# A minibinder against a Zoogloea DUF1249 protein

The starting design was a 63-residue minibinder that laid two helices and their connecting loop against a DUF1249 domain-containing protein from Zoogloea. All structures and binding changes described here were predicted computationally, not observed in experiments.

Target: MKPGEKVLSLEANQAWAKRIYKKLLVVVPDLWEISEYGKSRVEGYGDLNLGVLVVAEGYRRIALSHYWKHDSGDMIPDPDMEIGVYREWEMAEALTYQDMYQYNDVYSGPDGQADRRYYLHCNAFLEKWLEALAEQGHLLRKEK

Starting design: SEEELRKEALERAKEQLLMWARYGIKYTDEDVEEILVSMGYDEGDLDEVIKAAKEYVEEVKKQ

Here is the predicted structure of the unmutated complex.
Amino acid sequence: MKPGEKVLSLEANQAWAKRIYKKLLVVVPDLWEISEYGKSRVEGYGDLNLGVLVVAEGYRRIALSHYWKHDSGDMIPDPDMEIGVYREWEMAEALTYQDMYQYNDVYSGPDGQADRRYYLHCNAFLEKWLEALAEQGHLLRKEK
Amino acid sequence: SEEELRKEALERAKEQLLMWARYGIKYTDEDVEEILVSMGYDEGDLDEVIKAAKEYVEEVKKQ
Repeated sequence: MKPGEKVLSLEANQAWAKRIYKKLLVVVPDLWEISEYGKSRVEGYGDLNLGVLVVAEGYRRIALSHYWKHDSGDMIPDPDMEIGVYREWEMAEALTYQDMYQYNDVYSGPDGQADRRYYLHCNAFLEKWLEALAEQGHLLRKEK
Repeated sequence: SEEELRKEALERAKEQLLMWARYGIKYTDEDVEEILVSMGYDEGDLDEVIKAAKEYVEEVKKQ
């Protein structure tokens, strides 16, 4: 399932999605080769987790996340974002955002349409978060 | 109305800035403007909205 396929066919949305894709590959250069899971640890920053959730031809849905463990034993997202990635188009987009206060599902509108407010907030956050992760030195490669 | 739109734009800006500020993410006024224009708010009215949103976030940080 490719939630953003119709939205990303519109030229106005493509430039932003291409910027996000480029920044995603800085942090996850082996995005298309990692099979299930990855972790990046940088001293002084939270661990970055990668999960590969959906694999289809030319498409992946992944999760990038930071978690911390509450005294209760619960794992708390801070944040957890699911991202749709298109190989041929060289585009990526935010699909969900979650932290301890909120959960936003971008394609939660009628008939699976994008909620415009969530679409814009989540993609704006994702782009800048990827920049921050790269600046911190996070890097997720396929293990040899 | 224009006032309702301005209040709405301010709330959208606050939401975005708080998301970024929670994680220490750096942003510029241009980043905020791009989001608000993409949401459909008039580019000519945004300087005061952005200024107000930044002041709000700084006040929240002091609490």

The binder's first helix ran along target helix residues R117, H121, A124 and F125, and its end reached target strand residues D78, Y97 and D99. Binder I25, in the loop, rested on target F125, K128 and W129. The second helix covered target L120 and made salt bridges from D31 to target K128 and from E34 to target R19.

## R22H + E34F

R22H + E34F was predicted to bind worse than the start, which remained the working design. Binder R22 had paired with target D99 and leaned on Y101, whereas histidine hydrogen-bonded to target D78. At binder position 34, phenylalanine exchanged the salt bridge to target R19 for packing on W16. The new contacts may not have repaid the lost charge pairs.

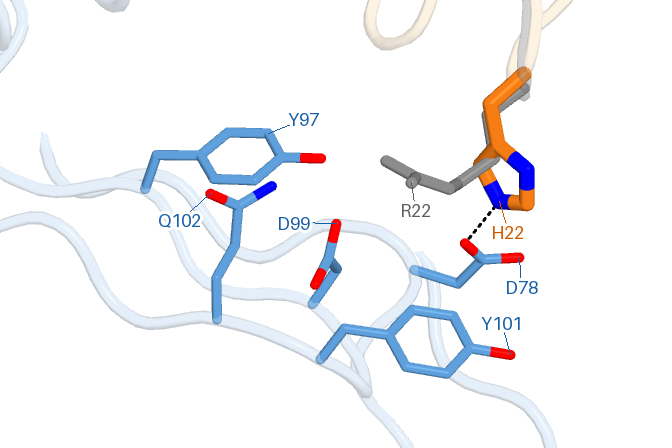
R22H, with the old side chain in gray, the new one in orange and target D78, D99 and Y101 in blue. Each close-up shows one of several predicted models, with close polar atoms joined by dashes; the description keeps to bonds found in a majority of the models.

## R12A + W20F

With R12A + W20F, the design was expected to be a stronger binder, and it became the working design. Alanine removed a positive charge from beside target R117 and only grazed that residue. Phenylalanine kept tryptophan's packing on target A124, F125 and K128 but gave up its hydrogen bond to the A124 backbone. Binder Q16 gained a hydrogen bond to the backbone of target H121. The smaller ring may have let the helix settle, although this variant could not separate the swaps.

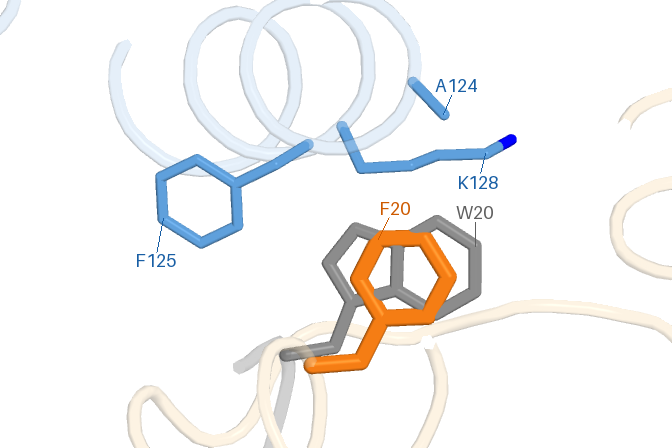
W20F beside target A124, F125 and K128.

## D31Q

D31Q was predicted to bind far worse than the working design and was dropped. On the second helix, the salt bridge to target K128 became a hydrogen bond from a neutral amide. Binder Q16 also lost its bond to the target H121 backbone, F20 its packing on target A124, and E34 its bridge to target R19. The charge pair probably helped hold the binder in position.

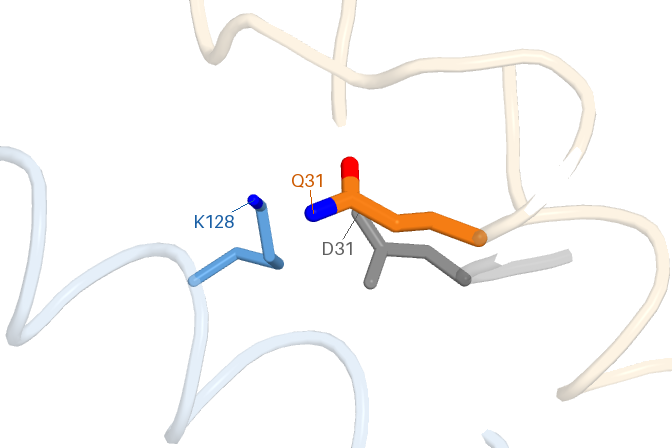
D31Q next to target K128.

## K7E + D31Q

K7E + D31Q gave what was expected to be a much weaker binder, so neither swap was kept. Binder position 7, in the first helix, had no lasting target contact with either charge. Q31 again only hydrogen-bonded to target K128, and a new bond from the binder's K26 backbone to that lysine evidently did not compensate.

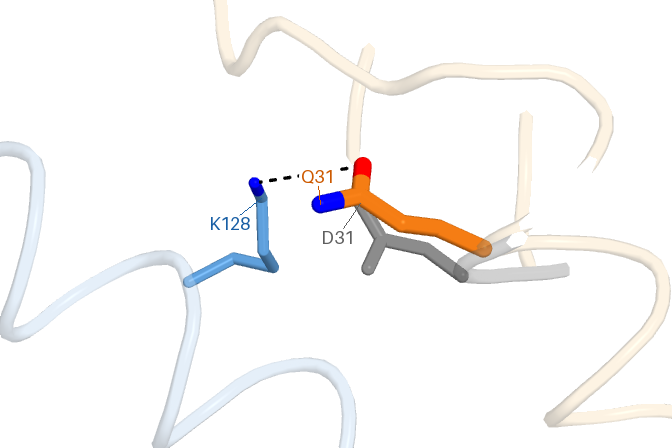
D31Q and target K128 in the variant also carrying K7E.

## E15D + Y23L

The E15D + Y23L variant was predicted to bind far worse and was set aside. Binder E15 had bridged to target R117 and hydrogen-bonded to H121. Binder Y23 had hydrogen-bonded to target D78 and Y97 while packing against P79 and F125. The variant could not be placed reliably, so its contacts were unknown. In general, aspartate has less reach than glutamate, and leucine lacks tyrosine's ring and hydroxyl.

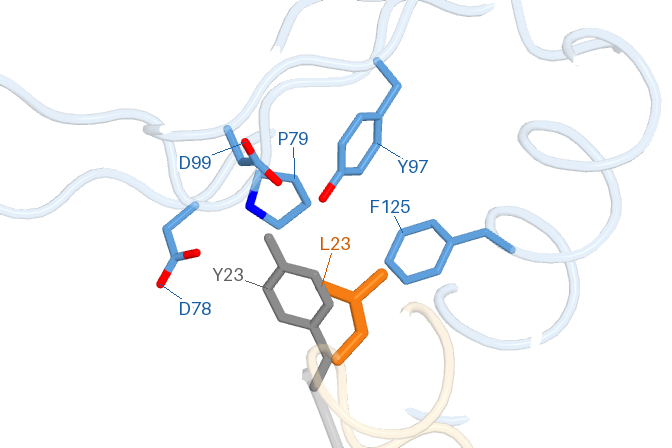
Y23L laid onto the earlier design's pose, near target D78, P79, Y97 and F125.

## A12I + K26R

A12I + K26R was expected to be a weaker binder and was not carried forward. Isoleucine packed on target H121, which alanine had only brushed, and arginine in the loop preserved lysine's salt bridge to target E135. Binder I35, however, came away from target W16. Contacts at the swapped positions did not explain the decline.

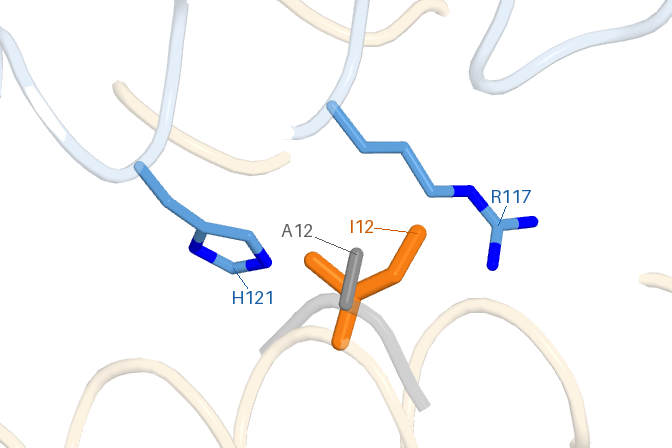
A12I near target R117 and H121.

## Q16N

After Q16N, the design was predicted to bind far worse, so glutamine stayed. From the first helix, binder Q16 had hydrogen-bonded to both the backbone and the side chain of target H121. Asparagine kept the backbone bond and the packing but lost the side-chain bond, and binder I35 left target W16. The same amide, one carbon shorter, apparently could not reach both partners.

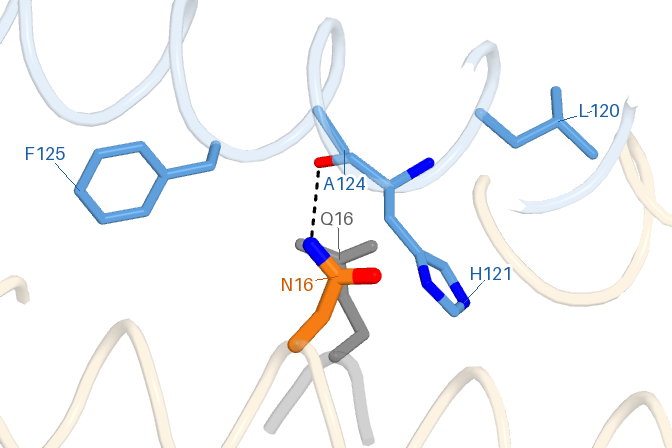
Q16N with target L120, H121, A124 and F125.

## Y23D + K26E

Y23D + K26E was expected to make a much weaker binder and was discarded. No dependable placement emerged, leaving only the old contacts as clues. Aspartate removed the ring that had lain on target P79 and F125 and would have put a negative charge near target D78. In the loop, glutamate replaced the lysine that had paired with target E135, risking further repulsion.

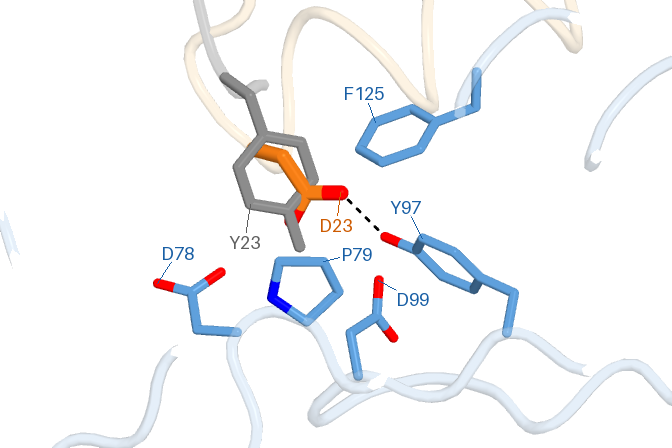
Y23D among target D78, P79, Y97 and F125.

## A12Q + M19L

A12Q + M19L was predicted to bind better and became the working design. Glutamine packed on target R117 and hydrogen-bonded to H121, while leucine took over methionine's contacts with target Y97 and F125. Binder E8 gained a salt bridge to target R117, as binder E15 lost its own bridge there and its hydrogen bond to target H121. Leucine is less flexible than methionine and may have suited the aromatic patch, but this pair alone could not assign credit.

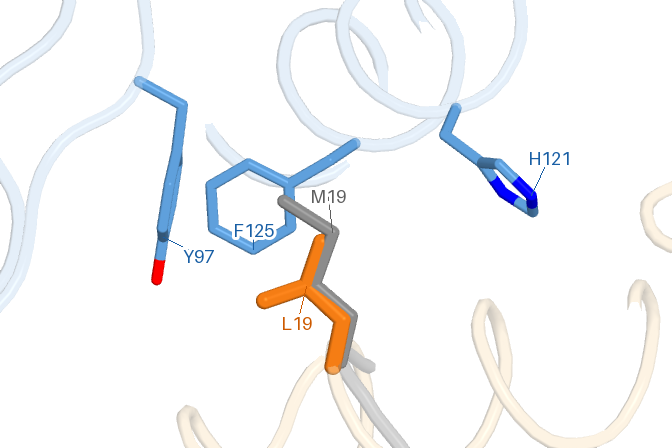
M19L beside target Y97, H121 and F125.

## E34I

E34I was predicted to bind far worse and was not kept. On the second helix, glutamate had both paired with target R19 and packed on W16. Isoleucine made no persistent target contact, and neighboring binder I35 also lost target W16. A short, branched hydrophobe seemed to lack the reach and charge for this site.

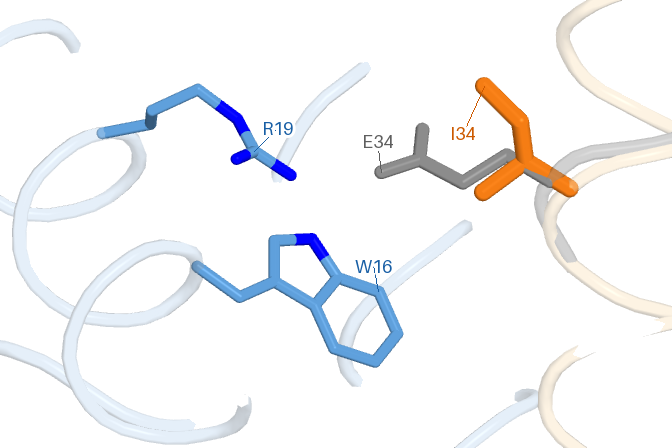
E34I with target W16 and R19.

## Q12L

A much weaker binder was expected from Q12L, which left the working design unchanged. Leucine still touched target R117 but could not hydrogen-bond to H121. Binder E15 recovered its polar contacts with both, and binder L5 reached target P3. Meanwhile, binder E8 lost its bridge to target R117, and binder E34 and I35 lost target W16. A bulky hydrophobe here may have shifted the binder at the second helix's expense.

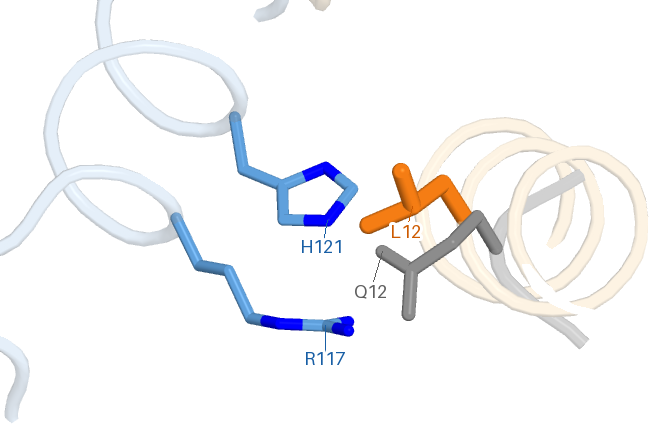
Q12L beside target R117 and H121.

## E15L + I25K

E15L + I25K was predicted to bind far worse and was dropped. Binder E15 had rested on target H121, and loop residue I25 on target F125, K128 and W129. Lysine would have brought a positive charge against these rings and the target's own lysine. That explanation remained tentative, because the variant had no reliable pose and E15L could also have contributed.

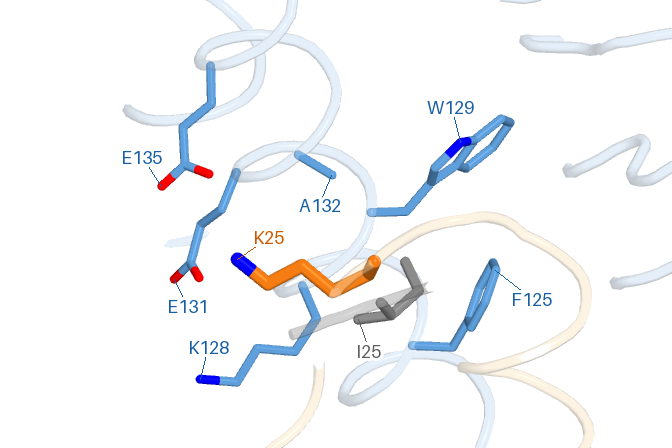
I25K near target F125, K128, W129 and A132.

## L19I + E34S

The pair L19I + E34S was expected to yield a much weaker binder and was not retained. Isoleucine touched target Y97 and F125 as leucine had, but serine lost glutamate's contacts with target W16 and R19. Binder I35 again left target W16, and binder E8 lost its bridge to target R117. The resemblance to E34I pointed toward position 34 without clearing L19I.

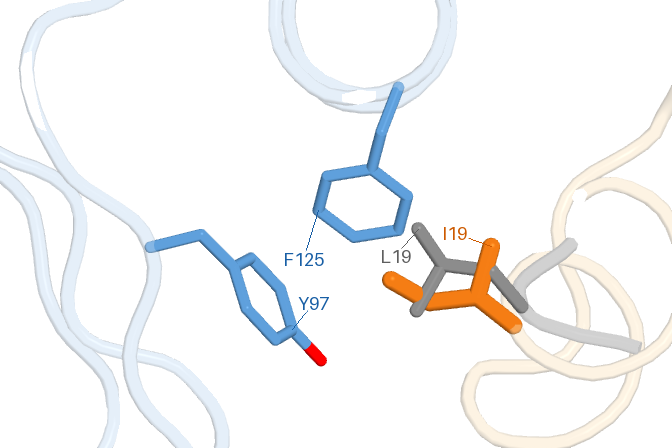
L19I against target Y97 and F125.

## Q12A

Q12A was predicted to bind better and was adopted as the working design. Alanine gave up the hydrogen bond to target H121 but still packed on R117. Binder L19 gained contact with target H121 as binder E15 lost it, while binder S38 reached target W16 and binder M39 reached target R117. The small side chain may have allowed closer seating. This design differed from the R12A + W20F variant only by M19L, which established leucine's predicted benefit.

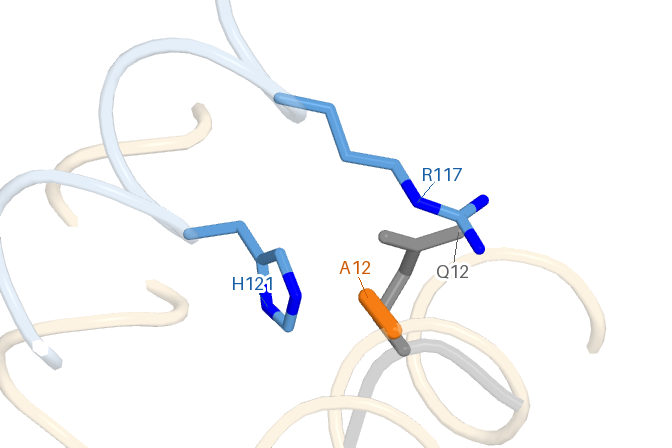
Q12A with target R117 and H121.

## A12R

With A12R, the design was predicted to bind about as well as before, and alanine stayed. Arginine also packed on target R117, and its longer chain may have offset the nearness of like charges. This suggested that W20F had driven the gain from R12A + W20F, although position 19 had since changed.

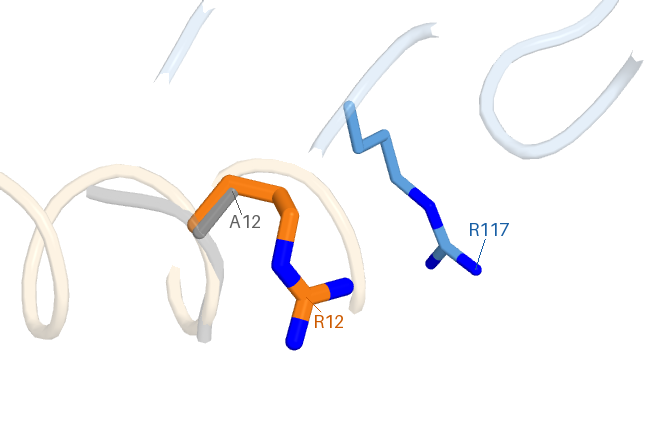
A12R next to target R117.

## E8K

E8K was expected to be neither a stronger nor a weaker binder and was not adopted. Binder E8, early in the first helix, had only skimmed target R117. Lysine put a like charge nearby at no evident cost, perhaps because side chains at the interface's edge could move apart.

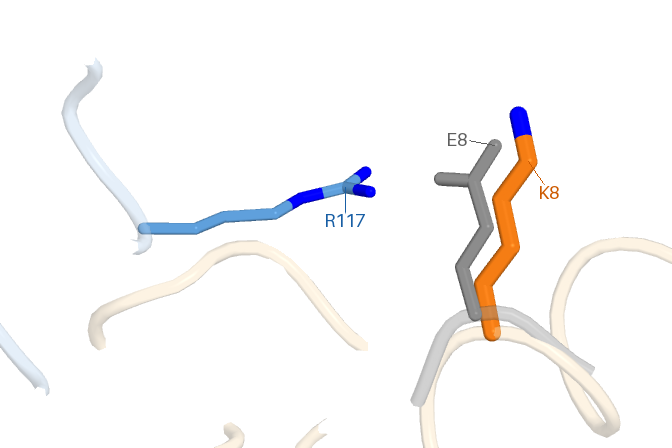
E8K near target R117.

## R12A + M19L + W20F

The best design overall carried R12A + M19L + W20F and was predicted to bind far better than the start, with a confidently modelled interface.

Final design: SEEELRKEALEAAKEQLLLFARYGIKYTDEDVEEILVSMGYDEGDLDEVIKAAKEYVEEVKKQ

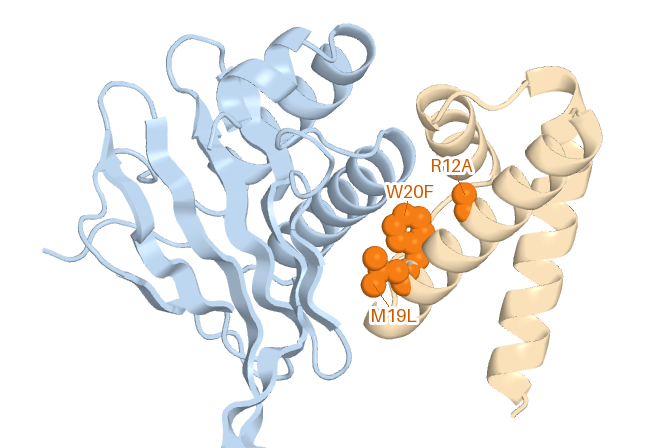
The final complex, with the target in pale blue, the binder in pale orange and side chains that differ from the start as orange spheres.

The predictions favored leucine at binder position 19 and probably phenylalanine at 20, together covering target Y97, H121, A124 and F125. Around this hydrophobic center, they favored polar side chains of the right length and charge: binder Q16 for target H121, binder D31 for target K128, and binder E34 for target R19 and W16. Shortening Q16, neutralizing D31 or replacing E34 with isoleucine each carried a large predicted cost. Several losing variants also separated binder I35 from target W16, so that packing appeared worth preserving.

Binder Y23 seemed to need its ring and hydroxyl near target D78, P79 and Y97. Glutamate at binder position 15, arginine at 22 and a hydrophobe at 25 also looked best retained, although all four positions were changed only in paired swaps. At binder position 12, the predictions favored alanine or arginine over glutamine, and argued against leucine and possibly isoleucine. They tolerated positive charge at binder position 8 or 12, near target R117, far more readily than loss of the second helix's salt bridges.